The target is acylphosphatase from Corynebacterium glutamicum: MEKVRLTAFVHGHVQGVGFRWWTTSQARELKLAGSASNLSDGRVCVVAEGPQTQCEELLRRLKENPSSYRRPGHVDTVIEQWGEPRDVEGFVER

The starting antibody Fv, numbered sequentially along each chain: VH: EVQLVQSGAEVKKPGSSVKVSCKASGYTFDYSFTSWVRQAPGQGLEWMGEIFPDIGIPYYAQKFQGRVTITADESTSTAYMELSSLRSEDTAVYYCARIGDDEEPGEYWGQGTLVTVSS VL: NFMLTQPHSVSESPGKTVTISCTRSSGSIGSSSVQWYQQRPGSAPTTVIYRDSDRSSGVPDRFSGSIDSSSNSASLTISGLKTEDEADYYCQSLDSSTLYGVFGGGTKLTVL

The two are predicted to dock like this:
Amino acid sequence: MEKVRLTAFVHGHVQGVGFRWWTTSQARELKLAGSASNLSDGRVCVVAEGPQTQCEELLRRLKENPSSYRRPGHVDTVIEQWGEPRDVEGFVER
Amino acid sequence: EVQLVQSGAEVKKPGSSVKVSCKASGYTFDYSFTSWVRQAPGQGLEWMGEIFPDIGIPYYAQKFQGRVTITADESTSTAYMELSSLRSEDTAVYYCARIGDDEEPGEYWGQGTLVTVSS
Amino acid sequence: NFMLTQPHSVSESPGKTVTISCTRSSGSIGSSSVQWYQQRPGSAPTTVIYRDSDRSSGVPDRFSGSIDSSSNSASLTISGLKTEDEADYYCQSLDSSTLYGVFGGGTKLTVL
């Protein structure tokens, strides 16, 4: 099982609405390591490391409109990039 | 303390290129956007593009697509902006800026780099 | 694609309050965060407000940011004006459709 690293920049009404907490819950359910961070310009940066299929599922949950997982706020655009793992542990809300 | 220190002023001829550096300290360079903004004499601020160094893939304003190259070197915590095919209207002060997050808050600007394009 | 429109200039007396507006041309002002920058003559910009209303470190609480959905605008309010507040002020927002950082045209604040 090979790990991948997903970095997703989430645009929309995603700060101050529980979005990072929700993302953390989803990632932990999917057994992913990483973090969700509020950027000063209103974007959320989601980093997830783990099996490719689980990272792809998290990305699908971030992108879908309407959300089938009660995602708070509103997601306009998700810009994703894939890369090499940096071997982070656990999933934290930053 | 967060600092962004840019390379010195440059005088360039039309048709040449310029590469401005922006050395970061006091924050996690890899996990912060670095943006590039320019200001022509007597004019407002104009966004050029940005990079997230961990990924290394830049985003550019359409106006500069094909002439601008933005890069980042994680090992030296330095971002670069190269603008090619310079014209007199590219005379401006070029700024880098860091977009922060809740763990390392603050949006900070470099001191600016004057690029003068004249024949 | 949207534009951010600011008044060209505003002025007010020391000790008074001024408000600088930033009106978004299309789409909702609330769909992205608004930043405010201060630029004194001959100096680099500094951030005073980010995420609509958060003050940068060292910025006094007489600077405040707000959003008015009904006018589709953001505002920077400076109370207790001091002569050192005389500067150019820019609003900025990220356009999620183009991925551009959009700047307003800037406002010259004069403290008389």
């Amino acid at each position: 099982m090979e790990k991948v690293r997903l970095t997703a920049f989430v645009h929309g009404h995603v700060q101050g609405v529980g979005f990072r907490w929700w993302t953390t819950s989803q990632a932990r359910e999917l057994k992913l390591a990483g973090s969700a961070s509020n950027l000063s310009d209103g974007r959320v940066c989601v980093v997830a490391e783990g099996p490719q299929t689980q990272c792809e599922e998290l990305l699908r949950r971030l992108k879908e409109n309407p959300s089938s997982y009660r995602r708070p706020g509103h997601v306009d655009t998700v810009i994703e990039q894939w890369g090499e793992p940096r071997d982070v542990e656990g999933f934290v809300e930053r | 303390e967060v600092q962004l220190v840019q390379s010195g002023a440059e005088v360039k001829k039309p048709g040449s290129s310029v590469k401005v550096s922006c050395k970061a300290s006091g924050y996690t360079f890899d996990y912060s956007f670095t943006s590039w903004v320019r200001q022509a004499p007597g004019q407002g601020l104009e966004w050029m593009g940005e990079i997230f160094p961990d990924i290394g893939i830049p985003y550019y304003a359409q106006k500069f697509q094909g002439r601008v190259t933005i890069t980042a070197d994680e090992s030296t915590s330095t971002a670069y902006m190269e603008l090619s095919s310079l014209r007199s209207e590219d005379t401006a002060v070029y700024y880098c800026a860091r977009i922060g997050d809740d763990e390392e808050p603050g949006e900070y600007w470099g001191q600016g780099t004057l690029v003068t394009v004249s024949s | 694609n949207f534009m951010l429109t600011q008044p060209h200039s505003v002025s007010e007396s020391p000790g008074k309050t001024v408000t600088i507006s930033c009106t978004r041309s299309s789409g909702s002002i609330g769909s992205s965060s608004v930043q405010w920058y201060q630029q004194r003559p001959g100096s680099a910009p500094t951030t005073v407000i980010y995420r609509d209303s958060d003050r940068s470190s060292g910025v006094p609480d007489r600077f405040s940011g707000s959003i008015d959905s009904s006018s589709n605008s953001a505002s920077l309010t400076i109370s207790g004006l001091k002569t050192e507040d005389e500067a150019d002020y820019y609003c900025q927002s990220l356009d999620s459709s183009t991925l551009y950082g959009v700047f307003g045209g800037g406002t010259k604040l004069t403290v008389l």

All structures and changes in binding described here are predictions, not measurements.

## Design 1

With heavy-chain p.Glu103Asp + light-chain p.Leu94Tyr + p.Leu99Pro, engagement with the target likely fades sharply. In CDR-L3, Tyr94 hydrogen-bonds to target Arg43 but gives up leucine's packing on His11, which Pro99 now touches. The bulkier ring or rigid proline may suit this loop poorly. The start remains the current lead.

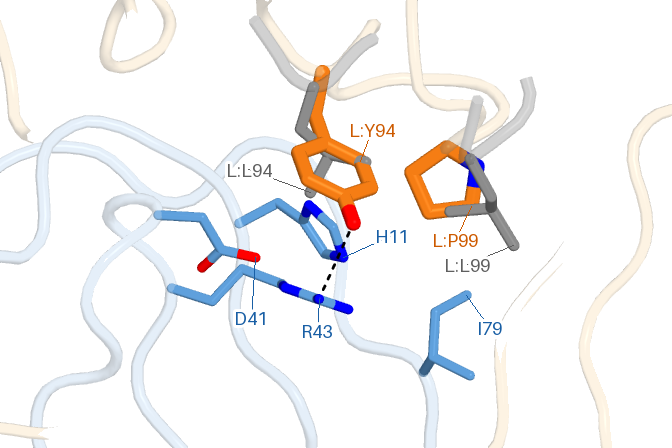
Light-chain p.Leu94Tyr + p.Leu99Pro, old side chains gray and new orange, with target His11, Asp41, Arg43 and Ile79 in blue. Only one of the repeated predictions is pictured each time, with dashes for its possible hydrogen bonds; only those that persist from model to model count as bonds in the text.

## Design 2

After heavy-chain p.Glu103Asp + light-chain p.Ser33Ala + p.Leu99Ala, predicted binding remains comparable. The alanines only graze target Asp41 and Ile79, where serine and leucine pack, suggesting that neither original contact contributes much. The swaps are not kept.

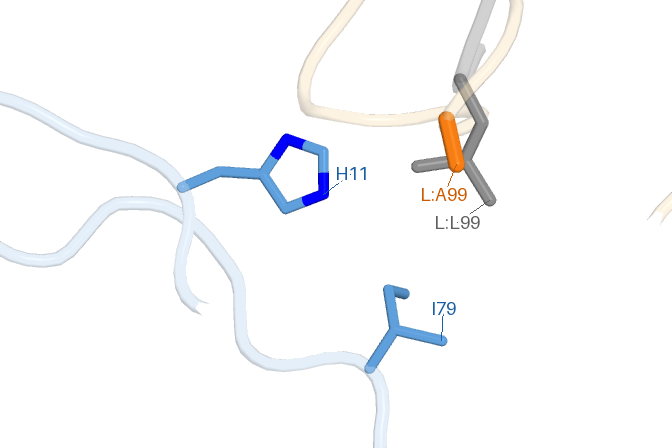
Light-chain p.Leu99Ala with target His11 and Ile79.

## Design 3

Here heavy-chain p.Tyr59Val + p.Asp102Ser + light-chain p.Arg51Lys is examined, and modelled binding is diminished. Light-chain Lys51 preserves arginine's contacts with target Gln15 and Ser40. Neutral heavy-chain Ser102, however, cannot keep the CDR-H3 salt bridge to target Arg20, a plausible cause of the loss.

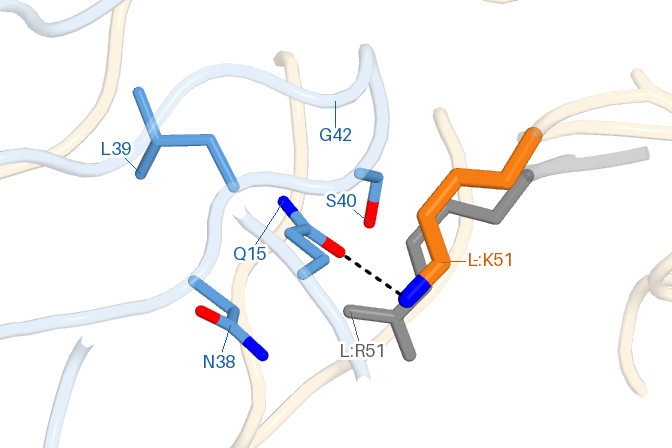
Light-chain p.Arg51Lys with target Gln15, Asn38 and Ser40.

## Design 4

The affinity of the heavy-chain p.Ile57Val + p.Glu103Asp + light-chain p.Leu99Gln variant is estimated to be higher than the current lead's. Light-chain Leu99 touches only target Ile79. Glutamine also lies against Phe9 and His11, and hydrogen-bonds to His11 and Arg43. Its amide, both donor and acceptor, seems suited to this partly polar strand surface, although the swap is not isolated. Heavy-chain Val57 retains packing on target Gln81. This becomes the current lead.

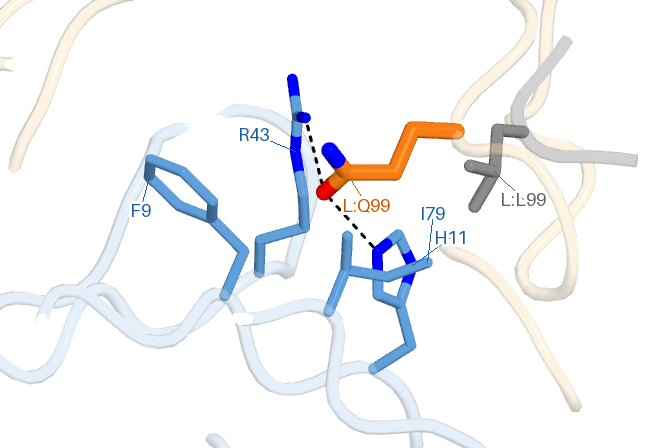
Light-chain p.Leu99Gln with target Phe9, His11, Arg43 and Ile79.

## Design 5

When heavy-chain p.Tyr59Glu + light-chain p.Leu94Asp + p.Gln99Val is applied, binding is expected to weaken greatly. All three positions lose their contacts with the target's strands, including hydrogen bonds to Gln81, His11 and Arg43. The antibody adopts a different pose, with heavy-chain Glu59 pairing with target Arg70.

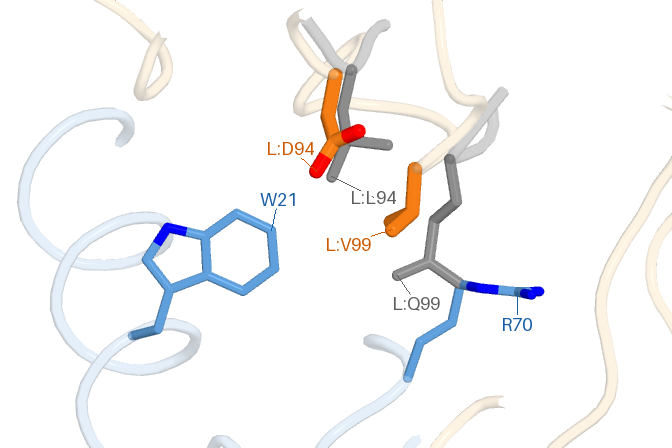
Light-chain p.Leu94Asp + p.Gln99Val with target Trp21 and Arg70, the old binder overlaid on the new pose.

## Design 6

Against the current lead, the predicted outcome for heavy-chain p.Phe33Leu + p.Ile55Ser + p.Gly106Val is a wash. Heavy-chain Leu33 keeps target Phe9 but loses Leu39 and Arg43, and Val106 drops a backbone hydrogen bond to target Ser40. New packing by heavy-chain Phe52 on target Thr7 and Val47 may compensate. The current lead stands.

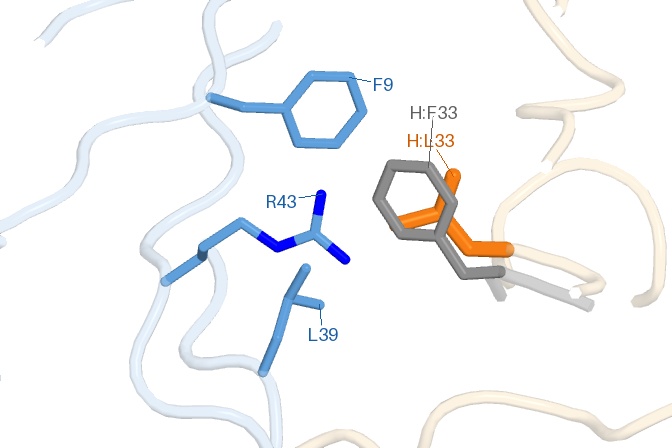
Heavy-chain p.Phe33Leu with target Phe9, Leu39 and Arg43.

## Design 7

With heavy-chain p.Tyr59Val + p.Asp102Ser + light-chain p.Gln99Ile, engagement likely falls steeply. Each swap removes polar links to the target: respectively, the hydrogen bond to Gln81, the salt bridge to Arg20, and the hydrogen bonds to His11 and Arg43. Isoleucine still rests on target His11 and Ile79, but its side chain cannot hydrogen-bond.

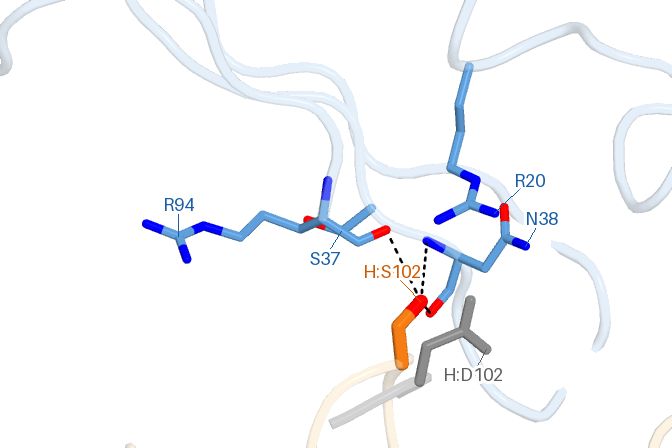
Heavy-chain p.Asp102Ser with target Arg20, Asn38 and Arg94.

## Design 8

After heavy-chain p.Asp30Ser + p.Thr34Ile + p.Ile55Thr, computed binding improves slightly. In CDR-H2, Thr55 keeps isoleucine's contact with target Thr7 but not Phe9 or Gln81, and the other two new residues make no lasting contact. The benefit may be indirect, since heavy-chain Tyr31 and Phe52 gain packing on target Arg94 and Thr7, respectively. All three swaps carry forward.

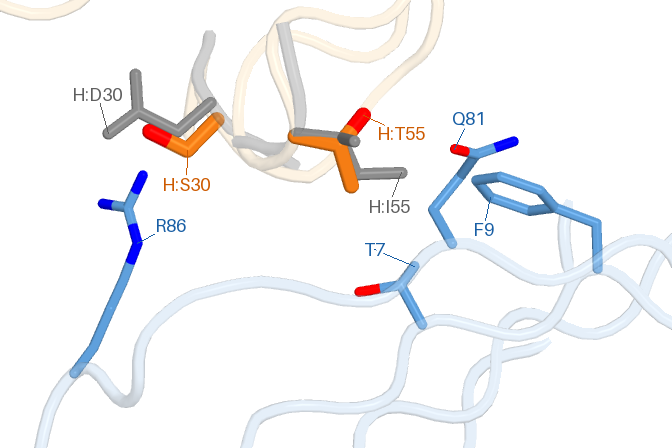
Heavy-chain p.Asp30Ser + p.Ile55Thr with target Thr7, Phe9, Gln81 and Arg86.

## Design 9

Here the swaps are heavy-chain p.Glu50Trp + p.Tyr59His + light-chain p.Ser96Asn, and predicted binding is essentially unaffected. Heavy-chain Trp50 trades a salt bridge with target Arg43 for packing on Phe9, while heavy-chain His59 preserves tyrosine's contacts. Light-chain Asn96 adds hydrogen bonds to target Asp76 and Thr77, perhaps offsetting the lost charge pair. None is kept.

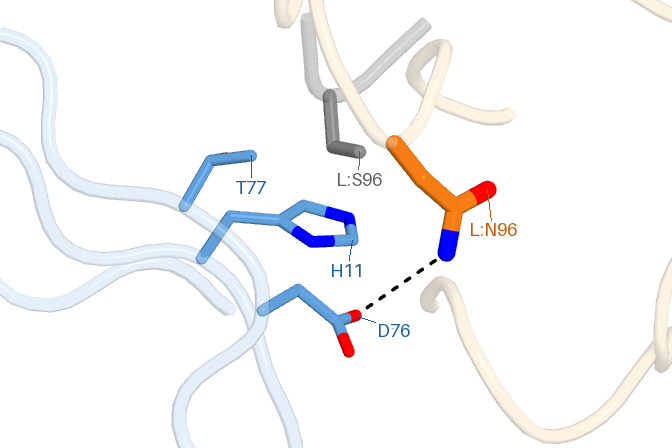
Light-chain p.Ser96Asn with target His11, Asp76 and Thr77.

## Design 10

The affinity of heavy-chain p.Glu50Gln + p.Gly100Val + p.Pro105Gln is estimated to be far below the current lead's. The salt bridge to target Arg43 disappears, and CDR-H3 loses two backbone hydrogen bonds to target Ser40. Since design 9 tolerates losing that bridge, valine's bulk disturbing the loop's close fit is a reasonable suspect.

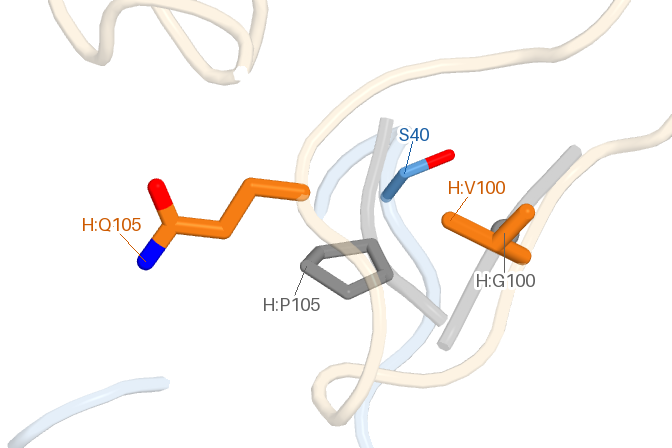
Heavy-chain p.Gly100Val + p.Pro105Gln with target Ser40.

## Design 11

When heavy-chain p.Phe33Leu + p.Asp54Ser + p.Val57Lys is applied, modelled binding should weaken substantially. Leucine again reaches only target Phe9, as tolerated in design 6. The likelier problem is charge: heavy-chain Ser54 forfeits salt bridges to target Arg5 and Arg86, while lysine adds a positive charge to the same CDR.

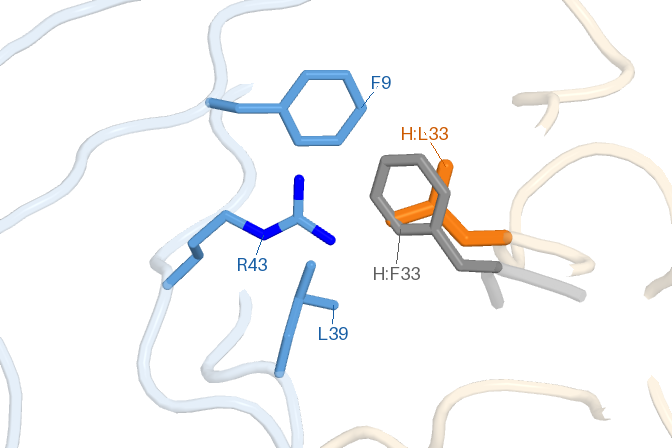
Heavy-chain p.Phe33Leu beside target Phe9, Leu39 and Arg43.

## Design 12

The computed outcome for heavy-chain p.Gly106His + light-chain p.Ser97Ile + p.Thr98Trp is a large loss against the current lead. None of the larger side chains gains a firm contact. Heavy-chain position 106 loses its bond to target Ser40, and light-chain Gln99 its bond to target Arg43, so the bulk may unsettle both loops.

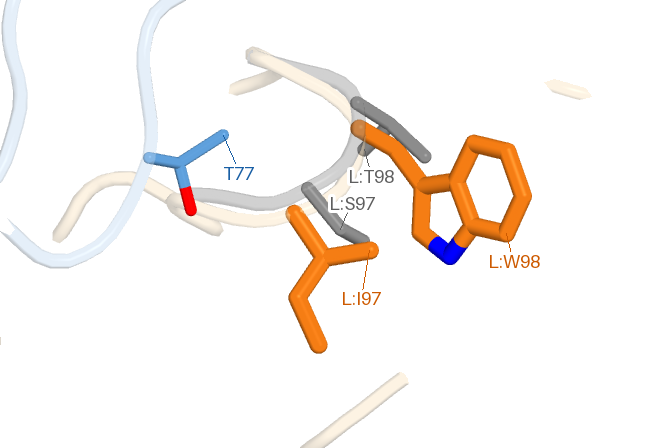
Light-chain p.Ser97Ile + p.Thr98Trp with target Thr77.

## Design 13

With heavy-chain p.Asp54Trp + p.Ile99Glu + p.Pro105Thr, engagement likely drops drastically. No reliable binding geometry emerges, so only the old contacts offer clues. Tryptophan removes the charge paired with target Arg5 and Arg86, and glutamate may repel target Asp41, where isoleucine packs.

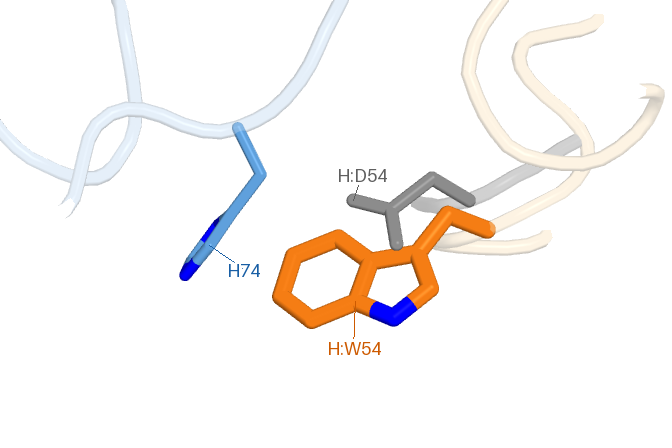
Heavy-chain p.Asp54Trp with target His74, the old binder overlaid on the new pose.

## Design 14

After heavy-chain p.Gly106Ser + light-chain p.Thr98Ser + p.Gln99Pro, predicted binding deteriorates severely. Proline lacks the side-chain amide and keeps none of glutamine's contacts with target Phe9, His11, Arg43 and Ile79. The bond from heavy-chain position 106 to target Ser40 also goes, though design 6 tolerates that.

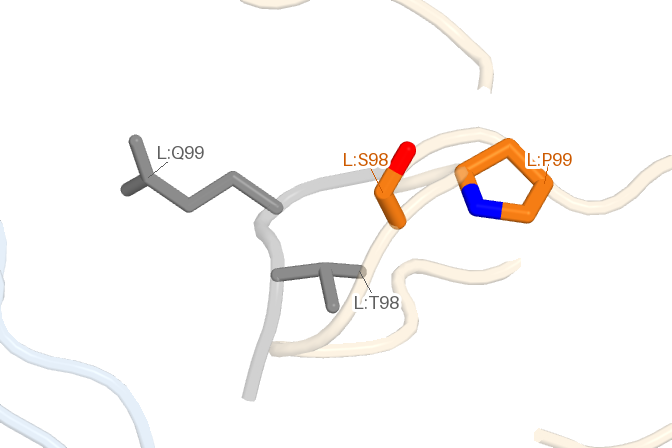
Light-chain p.Thr98Ser + p.Gln99Pro, the old binder overlaid on the new pose, with no target residue near enough to draw.

## Design 15

Here heavy-chain p.Glu50Asp + light-chain p.Ser96Thr + p.Gln99Glu is examined, and expected binding is greatly diminished. The shorter heavy-chain Asp50 no longer reaches target Arg43. Light-chain Glu99 takes over that salt bridge but loses packing on target Phe9 and His11, suggesting that a charge pair cannot replace the fuller fit.

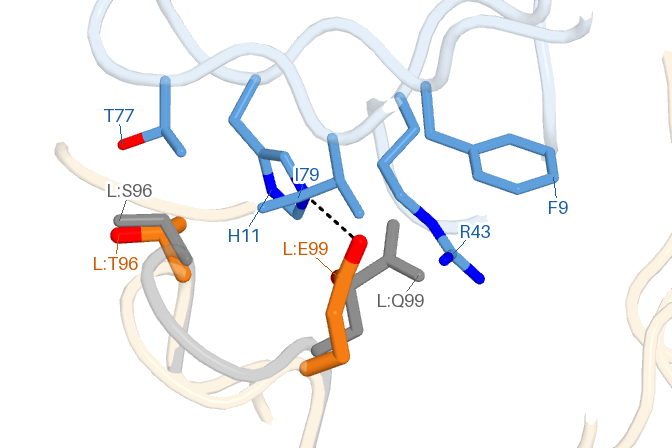
Light-chain p.Ser96Thr + p.Gln99Glu with target Phe9, His11, Arg43 and Ile79.

## Design 16

The affinity of heavy-chain p.Phe33Glu + p.Gly100Leu + light-chain p.Ser96Tyr is estimated to be much lower than the current lead's. The antibody cannot be placed with confidence. Plausibly, glutamate suits target Phe9 and Leu39 poorly, while leucine and tyrosine crowd sites where small residues meet target Ser40 and His11.

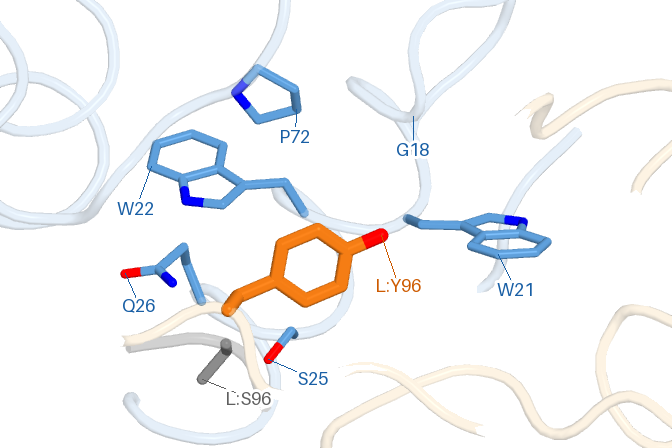
Light-chain p.Ser96Tyr with target Trp21, Trp22 and Gln26, the old binder overlaid on the new pose.

## Design 17

When heavy-chain p.Ile99Val + p.Glu104Arg + p.Glu107Thr is applied, binding is predicted to strengthen slightly. Valine preserves packing on target Asp41, and the other two new residues make no stable contact. No added contact explains the gain, although a less acidic CDR-H3 may sit better near Asp41. These swaps are kept.

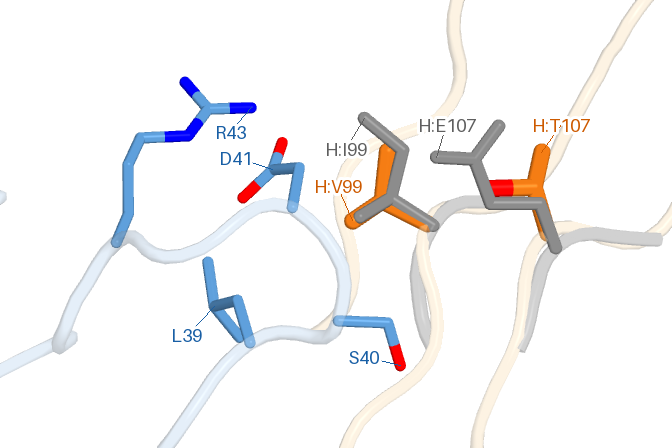
Heavy-chain p.Ile99Val + p.Glu107Thr with target Leu39, Ser40, Asp41 and Arg43.

## What the predictions favor

Design 17, which also carries the swaps of designs 4 and 8, is the best overall, with a confidently modelled interface and far better predicted binding than the start: VH: EVQLVQSGAEVKKPGSSVKVSCKASGYTFSYSFISWVRQAPGQGLEWMGEIFPDTGVPYYAQKFQGRVTITADESTSTAYMELSSLRSEDTAVYYCARVGDDDRPGTYWGQGTLVTVSS VL: NFMLTQPHSVSESPGKTVTISCTRSSGSIGSSSVQWYQQRPGSAPTTVIYRDSDRSSGVPDRFSGSIDSSSNSASLTISGLKTEDEADYYCQSLDSSTQYGVFGGGTKLTVL

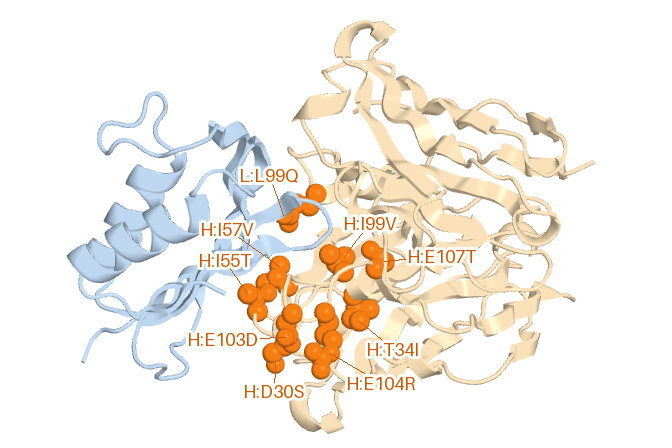
The final complex, target pale blue and binder pale orange, with side chains that differ from the start as orange spheres.

Every design combines swaps, so preferences at single positions are inferences. On the target's strands, the predictions favor light-chain Gln99, a neutral amide that both packs and hydrogen-bonds, alongside light-chain Leu94. Heavy-chain Phe33 and Phe52 give target Phe9 hydrophobic cover, and tyrosine or histidine at heavy-chain position 59 bonds to target Gln81.

They also favor acids facing the target's arginines: heavy-chain Asp54 for Arg5 and Arg86, and heavy-chain Asp102 for Arg20. Heavy-chain Glu50 pairs with target Arg43 but appears replaceable when other contacts compensate. The target's Ser40–Asp41 loop seems best met by heavy-chain Gly100, with a branched hydrophobic residue just before it.

The changes to avoid are removing those two aspartates, replacing light-chain Gln99 or Leu94, enlarging heavy-chain Gly100, and putting acids where hydrophobic side chains now pack.